Student: The target is a MarR family DNA-binding transcriptional regulator from Alphaproteobacteria: MVPEERLIQWMEALEAYARDWDKVFEGHPHYFTQEYWYLFVGVVTSAWEGRSLTINAACQMMKTGSARTREDRLKKAVQDGYLLKVRSESDRRTTYVMPSEMLESKIRGHLERTYLRTAEAFLPHQKNGQA

The starting nanobody, numbered sequentially along its chain, is: QVKLEESGGGLVQAGGSLRLSCAASGSISRNTIMGWFRQAPGKEREFVADIILMISQPYYADSVKGRFTIYRDNYKNTVYLQMNSLKPEDTAVYYCNAEDYETKKKYWGQGTQVTVSS

Predicted structure:
């Protein structure tokens, strides 16, 4: 059983994670939702893994909302320059969702900062604790 | 800027095989589709195949499906077109193309001749 003190430390790390997300999208509170976390992290990590995502597959990463609502979230993200709709000129049947350079950079930074913060707090082989 | 250099064209007998290469130099974006178009004398340039580099997702024209394979080299900014079961109808100048799908910038190579004899 994990001690309550360790669970509190973990909760503080999760809160810092959430605050970092809000900072990344500061001035754009539309993106503070868990649904955009699912969408953006899912699209970026799929691209890193070399996996294709159709528009439908990208929409299915979001857990709530009608098909219309999920499409509207995707459309807004494309309009704001976070996501790109990609289709070869000859393949009219399939459009893929890819992260823009801007979104990839933002999500990479977010994940790196929060990973390192968590690693410092919880991993036994990290360099130098607090003085 | 991106420069595209095709190689691997030549003369081959019907039923034979050939591999085209397209090497990209300069700062190529991760957001790039690279591929091949061809133009026979008196005809319009037509799509052959392309590949979305980040996810290695290929797409083929119906006329070449099952005969041609496009793939990339992860260590060189190079895309290959393996052409098998070649037919005289495949005779054309083959052009490498690259498009940055974020900026919409397009680049073309100078072309390489493929001639398939009976």

Tutor: All structures and binding effects here are computed, not measured, and may be mistaken.

Student: Compared with the starting design, does Q57->M improve binding?

Tutor: No, predicted binding declines. Q57, in the binder's CDR2, rests against target Y96, and the mutant has no reliably modelled placement. Methionine is similar in length, so the missing polar amide may be what matters.

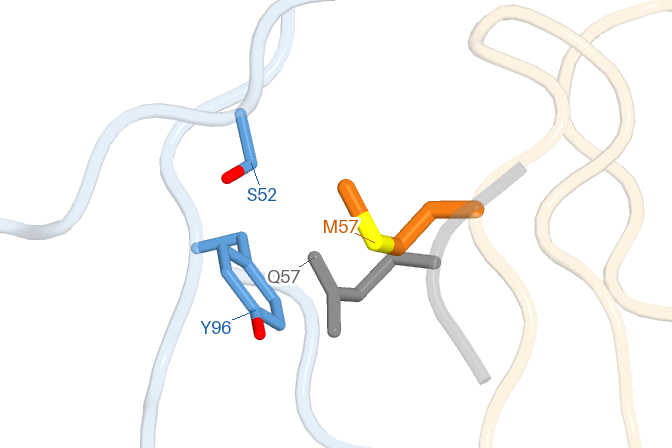
Q57->M near target S52 and Y96, with the old side chain gray, the new one orange and target residues blue. Each close-up shows one of several predicted models, with close polar atoms joined by dashes; only those that persist from model to model count as bonds in the text.

Student: Is I55->V likely to harm binding?

Tutor: No, it is predicted to help, and becomes the best design so far. In CDR2, isoleucine contacts target G50, R51, S52 and M98. Valine keeps these and adds A47, while binder Q57 gains a hydrogen bond to target S52. The smaller side chain may let the loop settle closer.

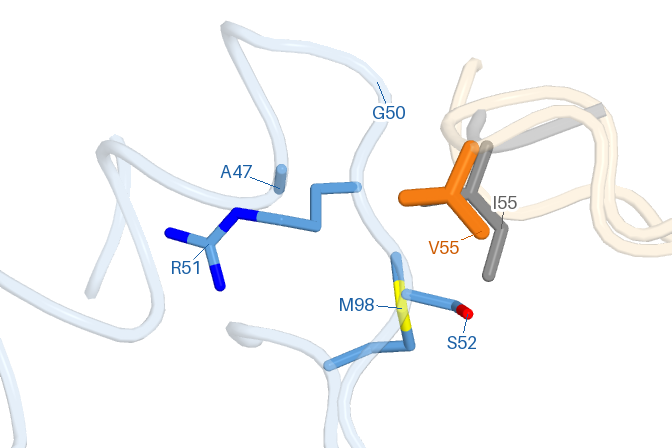
I55->V with target A47, G50, R51, S52 and M98.

Student: How does Q57->T affect recognition of the target?

Tutor: Predicted recognition suffers badly. Q57 now hydrogen-bonds to target S52 and Y96, whereas the mutant finds no dependable pose. Threonine is polar but short, so together with methionine it suggests a need for both reach and hydrogen bonding.

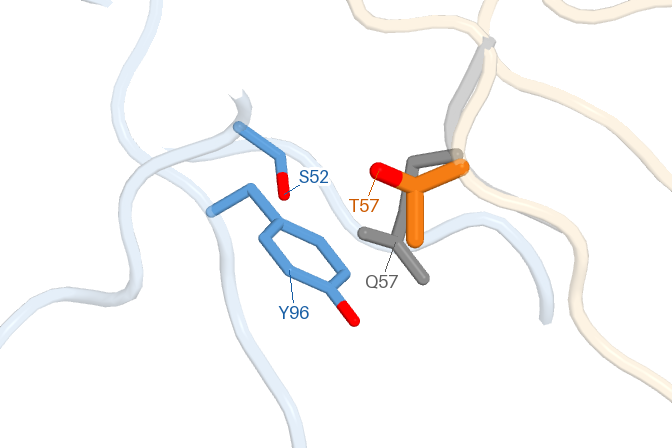
Q57->T laid onto the earlier design's pose, with target S52 and Y96.

Student: Is it true that D50->E would leave binding unaffected?

Tutor: No, predicted binding drops sharply. D50 in CDR2 hydrogen-bonds to target S88, and with glutamate the docking becomes uncertain. The charge is unchanged, so the extra length probably fits poorly against this target loop.

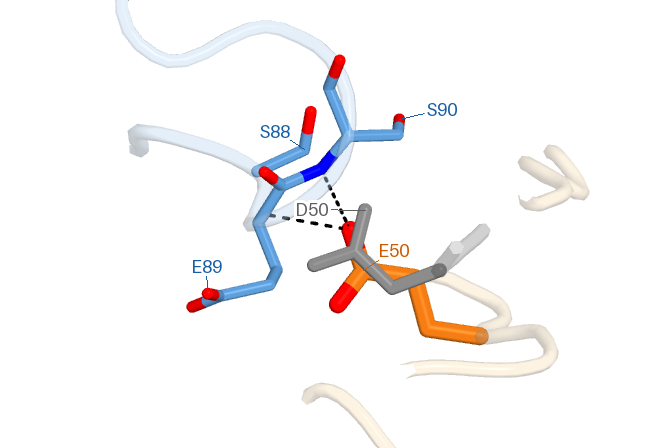
D50->E with target S88, E89 and S90.

Student: Could R30->L give the binder a tighter hold?

Tutor: No, the modelled hold is looser. R30 in CDR1 forms a salt bridge with target E104, though it also lies near the like-charged R108. Leucine only grazes target E101. Contacts shift elsewhere too, but losing the charge pair is a plausible cause.

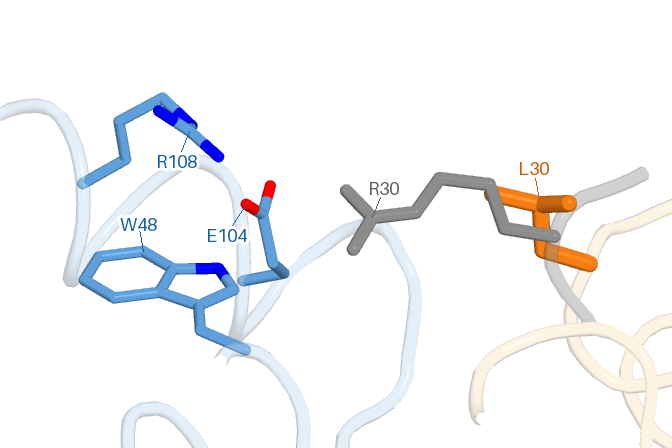
R30->L with target W48, E104 and R108.

Student: Say whether R30->S/E102->D raises binding.

Tutor: It doesn't; predicted binding falls steeply, with no trustworthy pose. Serine cannot form the salt bridge to target E104. In CDR3, the shorter aspartate may disturb E102's contacts with target L84 and S100 and its hydrogen bond to the E101 backbone. The two effects cannot be separated.

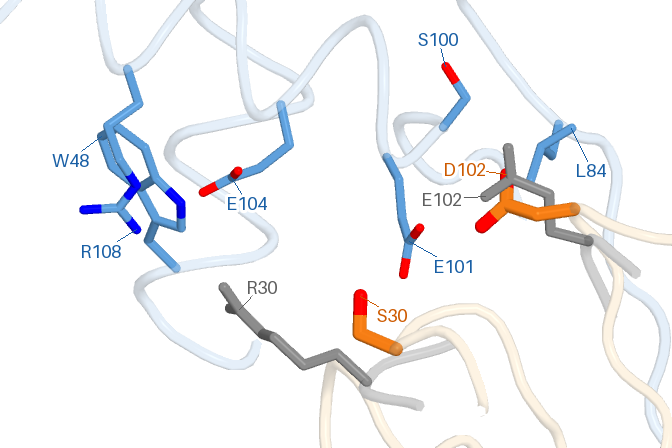
R30->S/E102->D with target W48, L84, S100, E101, E104 and R108.

Student: Does R30->F/V55->T improve on the best design so far?

Tutor: No, computed binding declines greatly, and the binder's placement is unresolved. Phenylalanine removes the charge facing target E104, while threonine brings a hydroxyl to where valine meets the nonpolar target A47 and M98. Either could be costly.

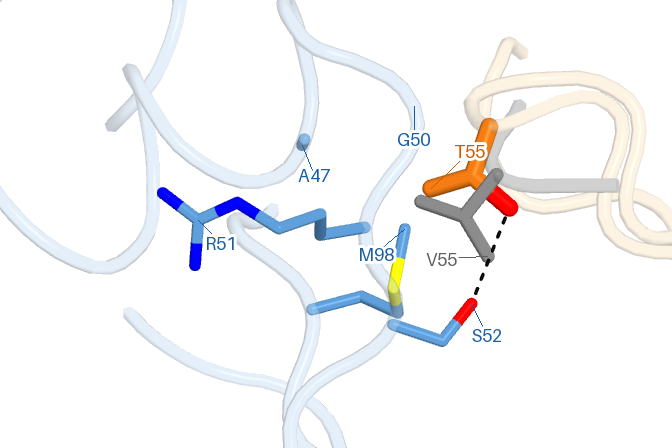
V55->T with target A47, G50, R51, S52 and M98.

Student: Is S29->N/D50->S likely to be harmful?

Tutor: Yes, the prediction is far poorer, without a settled pose. S29 in CDR1 only brushes target E101, whereas D50 hydrogen-bonds to target S88. That makes losing aspartate the likelier cause, though the pair cannot prove it.

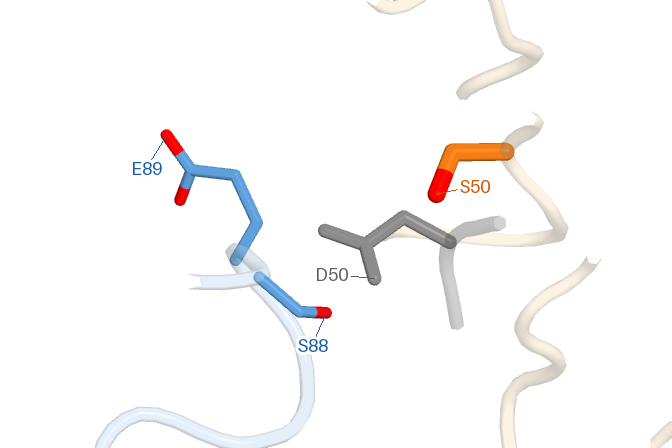
D50->S with target S88 and E89.

Student: What does M54->W do to recognition?

Tutor: Predicted recognition improves greatly, making this the best design so far. Methionine in CDR2 contacts target A47 and M98, and tryptophan extends that to P99 and E104. Its broad ring probably covers this patch more fully. Binder R30 also gains a salt bridge to target E101, although Q57 loses its hydrogen bond to target S52.

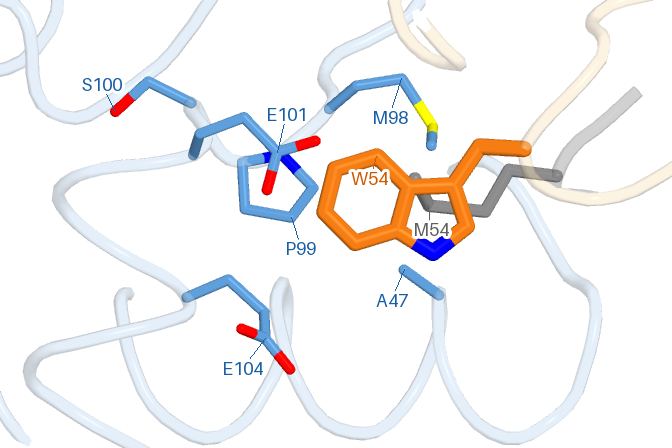
M54->W with target A47, M98, P99, S100, E101 and E104.

Student: Would L53->W leave binding unaffected?

Tutor: No, binding is expected to drop. Neither leucine nor tryptophan at this CDR2 position makes lasting contact with the target, so the contacts don't explain the loss.

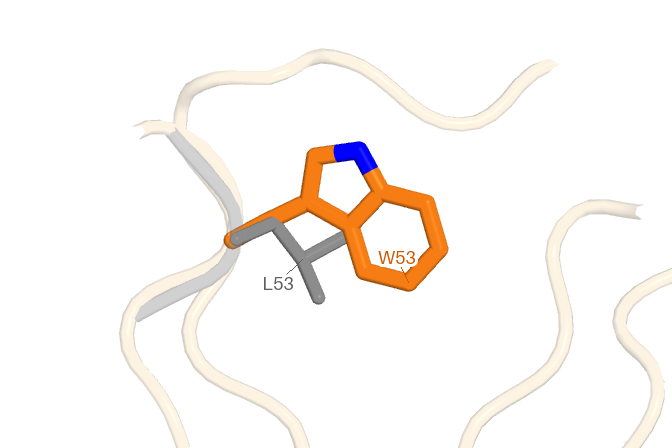
L53->W, with no target residue close enough to be drawn.

Student: Could I33->V/E99->R tighten the hold?

Tutor: Yes, the predicted hold is tighter, and both mutations enter the best design so far. In CDR1, I33 lies against target V86 and S88, while valine only skims V86 and R87. In CDR3, E99 has no persistent contact, while arginine lightly meets target R87, S88 and E89. Reversing the charge near E89 may help, and binder R30 and N31 gain hydrogen bonds involving backbone atoms, with target E101 and P99 respectively. Neither mutation can be credited alone.

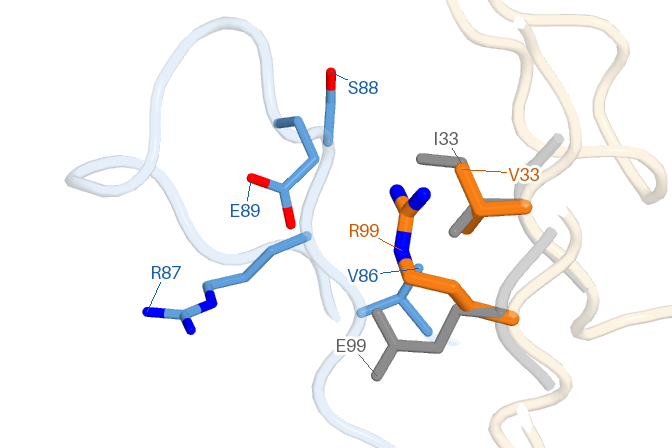
I33->V/E99->R with target V86, R87, S88 and E89.

Student: Say whether R30->K raises binding.

Tutor: It doesn't; predicted binding is flat, so arginine stays. Lysine loses the salt bridge to target E101 but keeps the backbone hydrogen bond to it and the salt bridge to E104. Set beside the uncharged replacements, this suggests that positive charge is what counts.

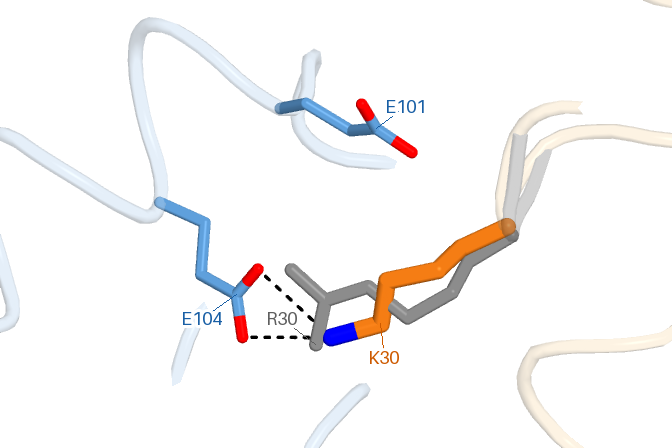
R30->K with target E101 and E104.

Student: Does V55->L/Y59->V bind better than the best design so far?

Tutor: No, computed binding is on a par, and neither mutation is kept. Leucine trades target A47 for S52. Y59 in CDR2 lies against target S88 and Y96, and valine retains only S88. Binder Q57 hydrogen-bonds to target S52 and Y96, perhaps compensating.

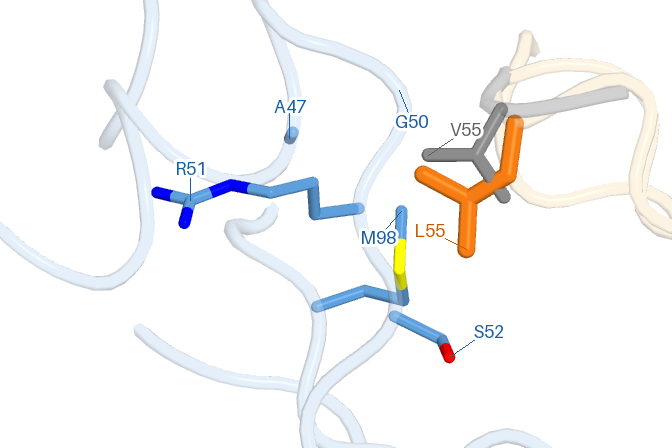
V55->L with target A47, G50, R51, S52 and M98.

Student: Is D50->G/Y101->R likely to be harmful?

Tutor: Yes, severely so in the prediction, which yields no credible pose. Glycine removes the side chain through which D50 engages the target's S88–E89 loop. Y101 in CDR3 lies along target K85 and V86 and hydrogen-bonds to the R87 backbone, so arginine would bring positive charge to an already basic stretch. Both may contribute.

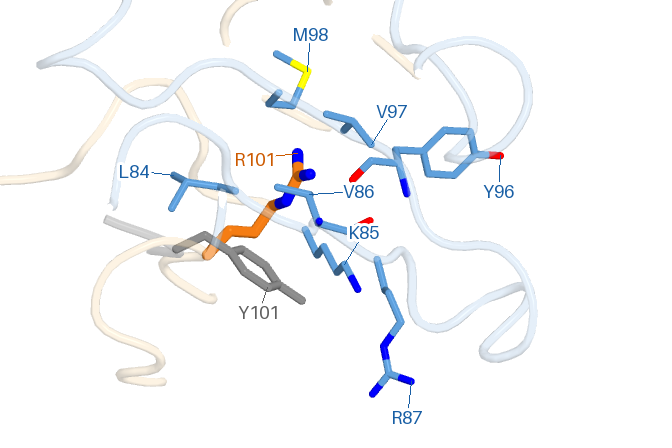
Y101->R laid onto the earlier design's pose, with target L84, K85, V86, R87, Y96, V97 and M98.

Student: How does Y59->F affect recognition?

Tutor: Predicted recognition is essentially the same, so tyrosine stays. Phenylalanine keeps the contacts with target S88 and Y96, suggesting that the hydroxyl adds little.

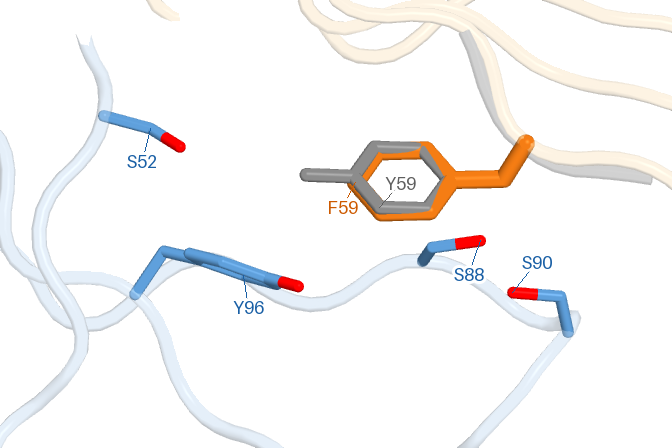
Y59->F with target S52, S88, S90 and Y96.

Student: Which design is best overall?

Tutor: The one carrying I33->V/M54->W/I55->V/E99->R, with a confidently modelled interface and far better predicted binding than the start. Its sequence is: QVKLEESGGGLVQAGGSLRLSCAASGSISRNTVMGWFRQAPGKEREFVADIILWVSQPYYADSVKGRFTIYRDNYKNTVYLQMNSLKPEDTAVYYCNARDYETKKKYWGQGTQVTVSS

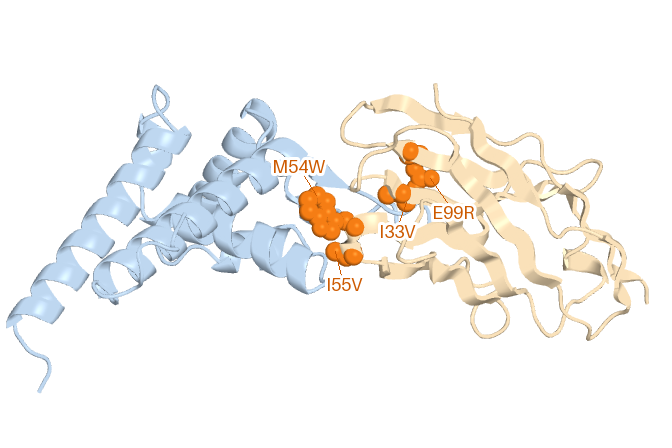
The whole final complex, with the target pale blue, the binder pale orange and side chains that differ from the start as orange spheres.

Student: What does this target want from a binder?

Tutor: The predictions favor tryptophan at binder position 54, covering target A47, M98 and P99, with a compact nonpolar valine at 55. They favor a positive side chain at 30, facing target E104, and aspartate at 50, hydrogen-bonding to target S88. Glutamine at 57 outperforms both alternatives, although its contacts come and go.

Binder Y101 and E102 line the target's L84–R87 stretch and its S100–E101 region respectively, and seem worth keeping, though each is changed only alongside another mutation. V33 and R99 are favored as a pair, while position 59 tolerates some variation.

The predictions argue against removing the charge at 30, lengthening the acid at 50, putting methionine or threonine at 57, or placing tryptophan at 53, where it makes no steady contact with the target.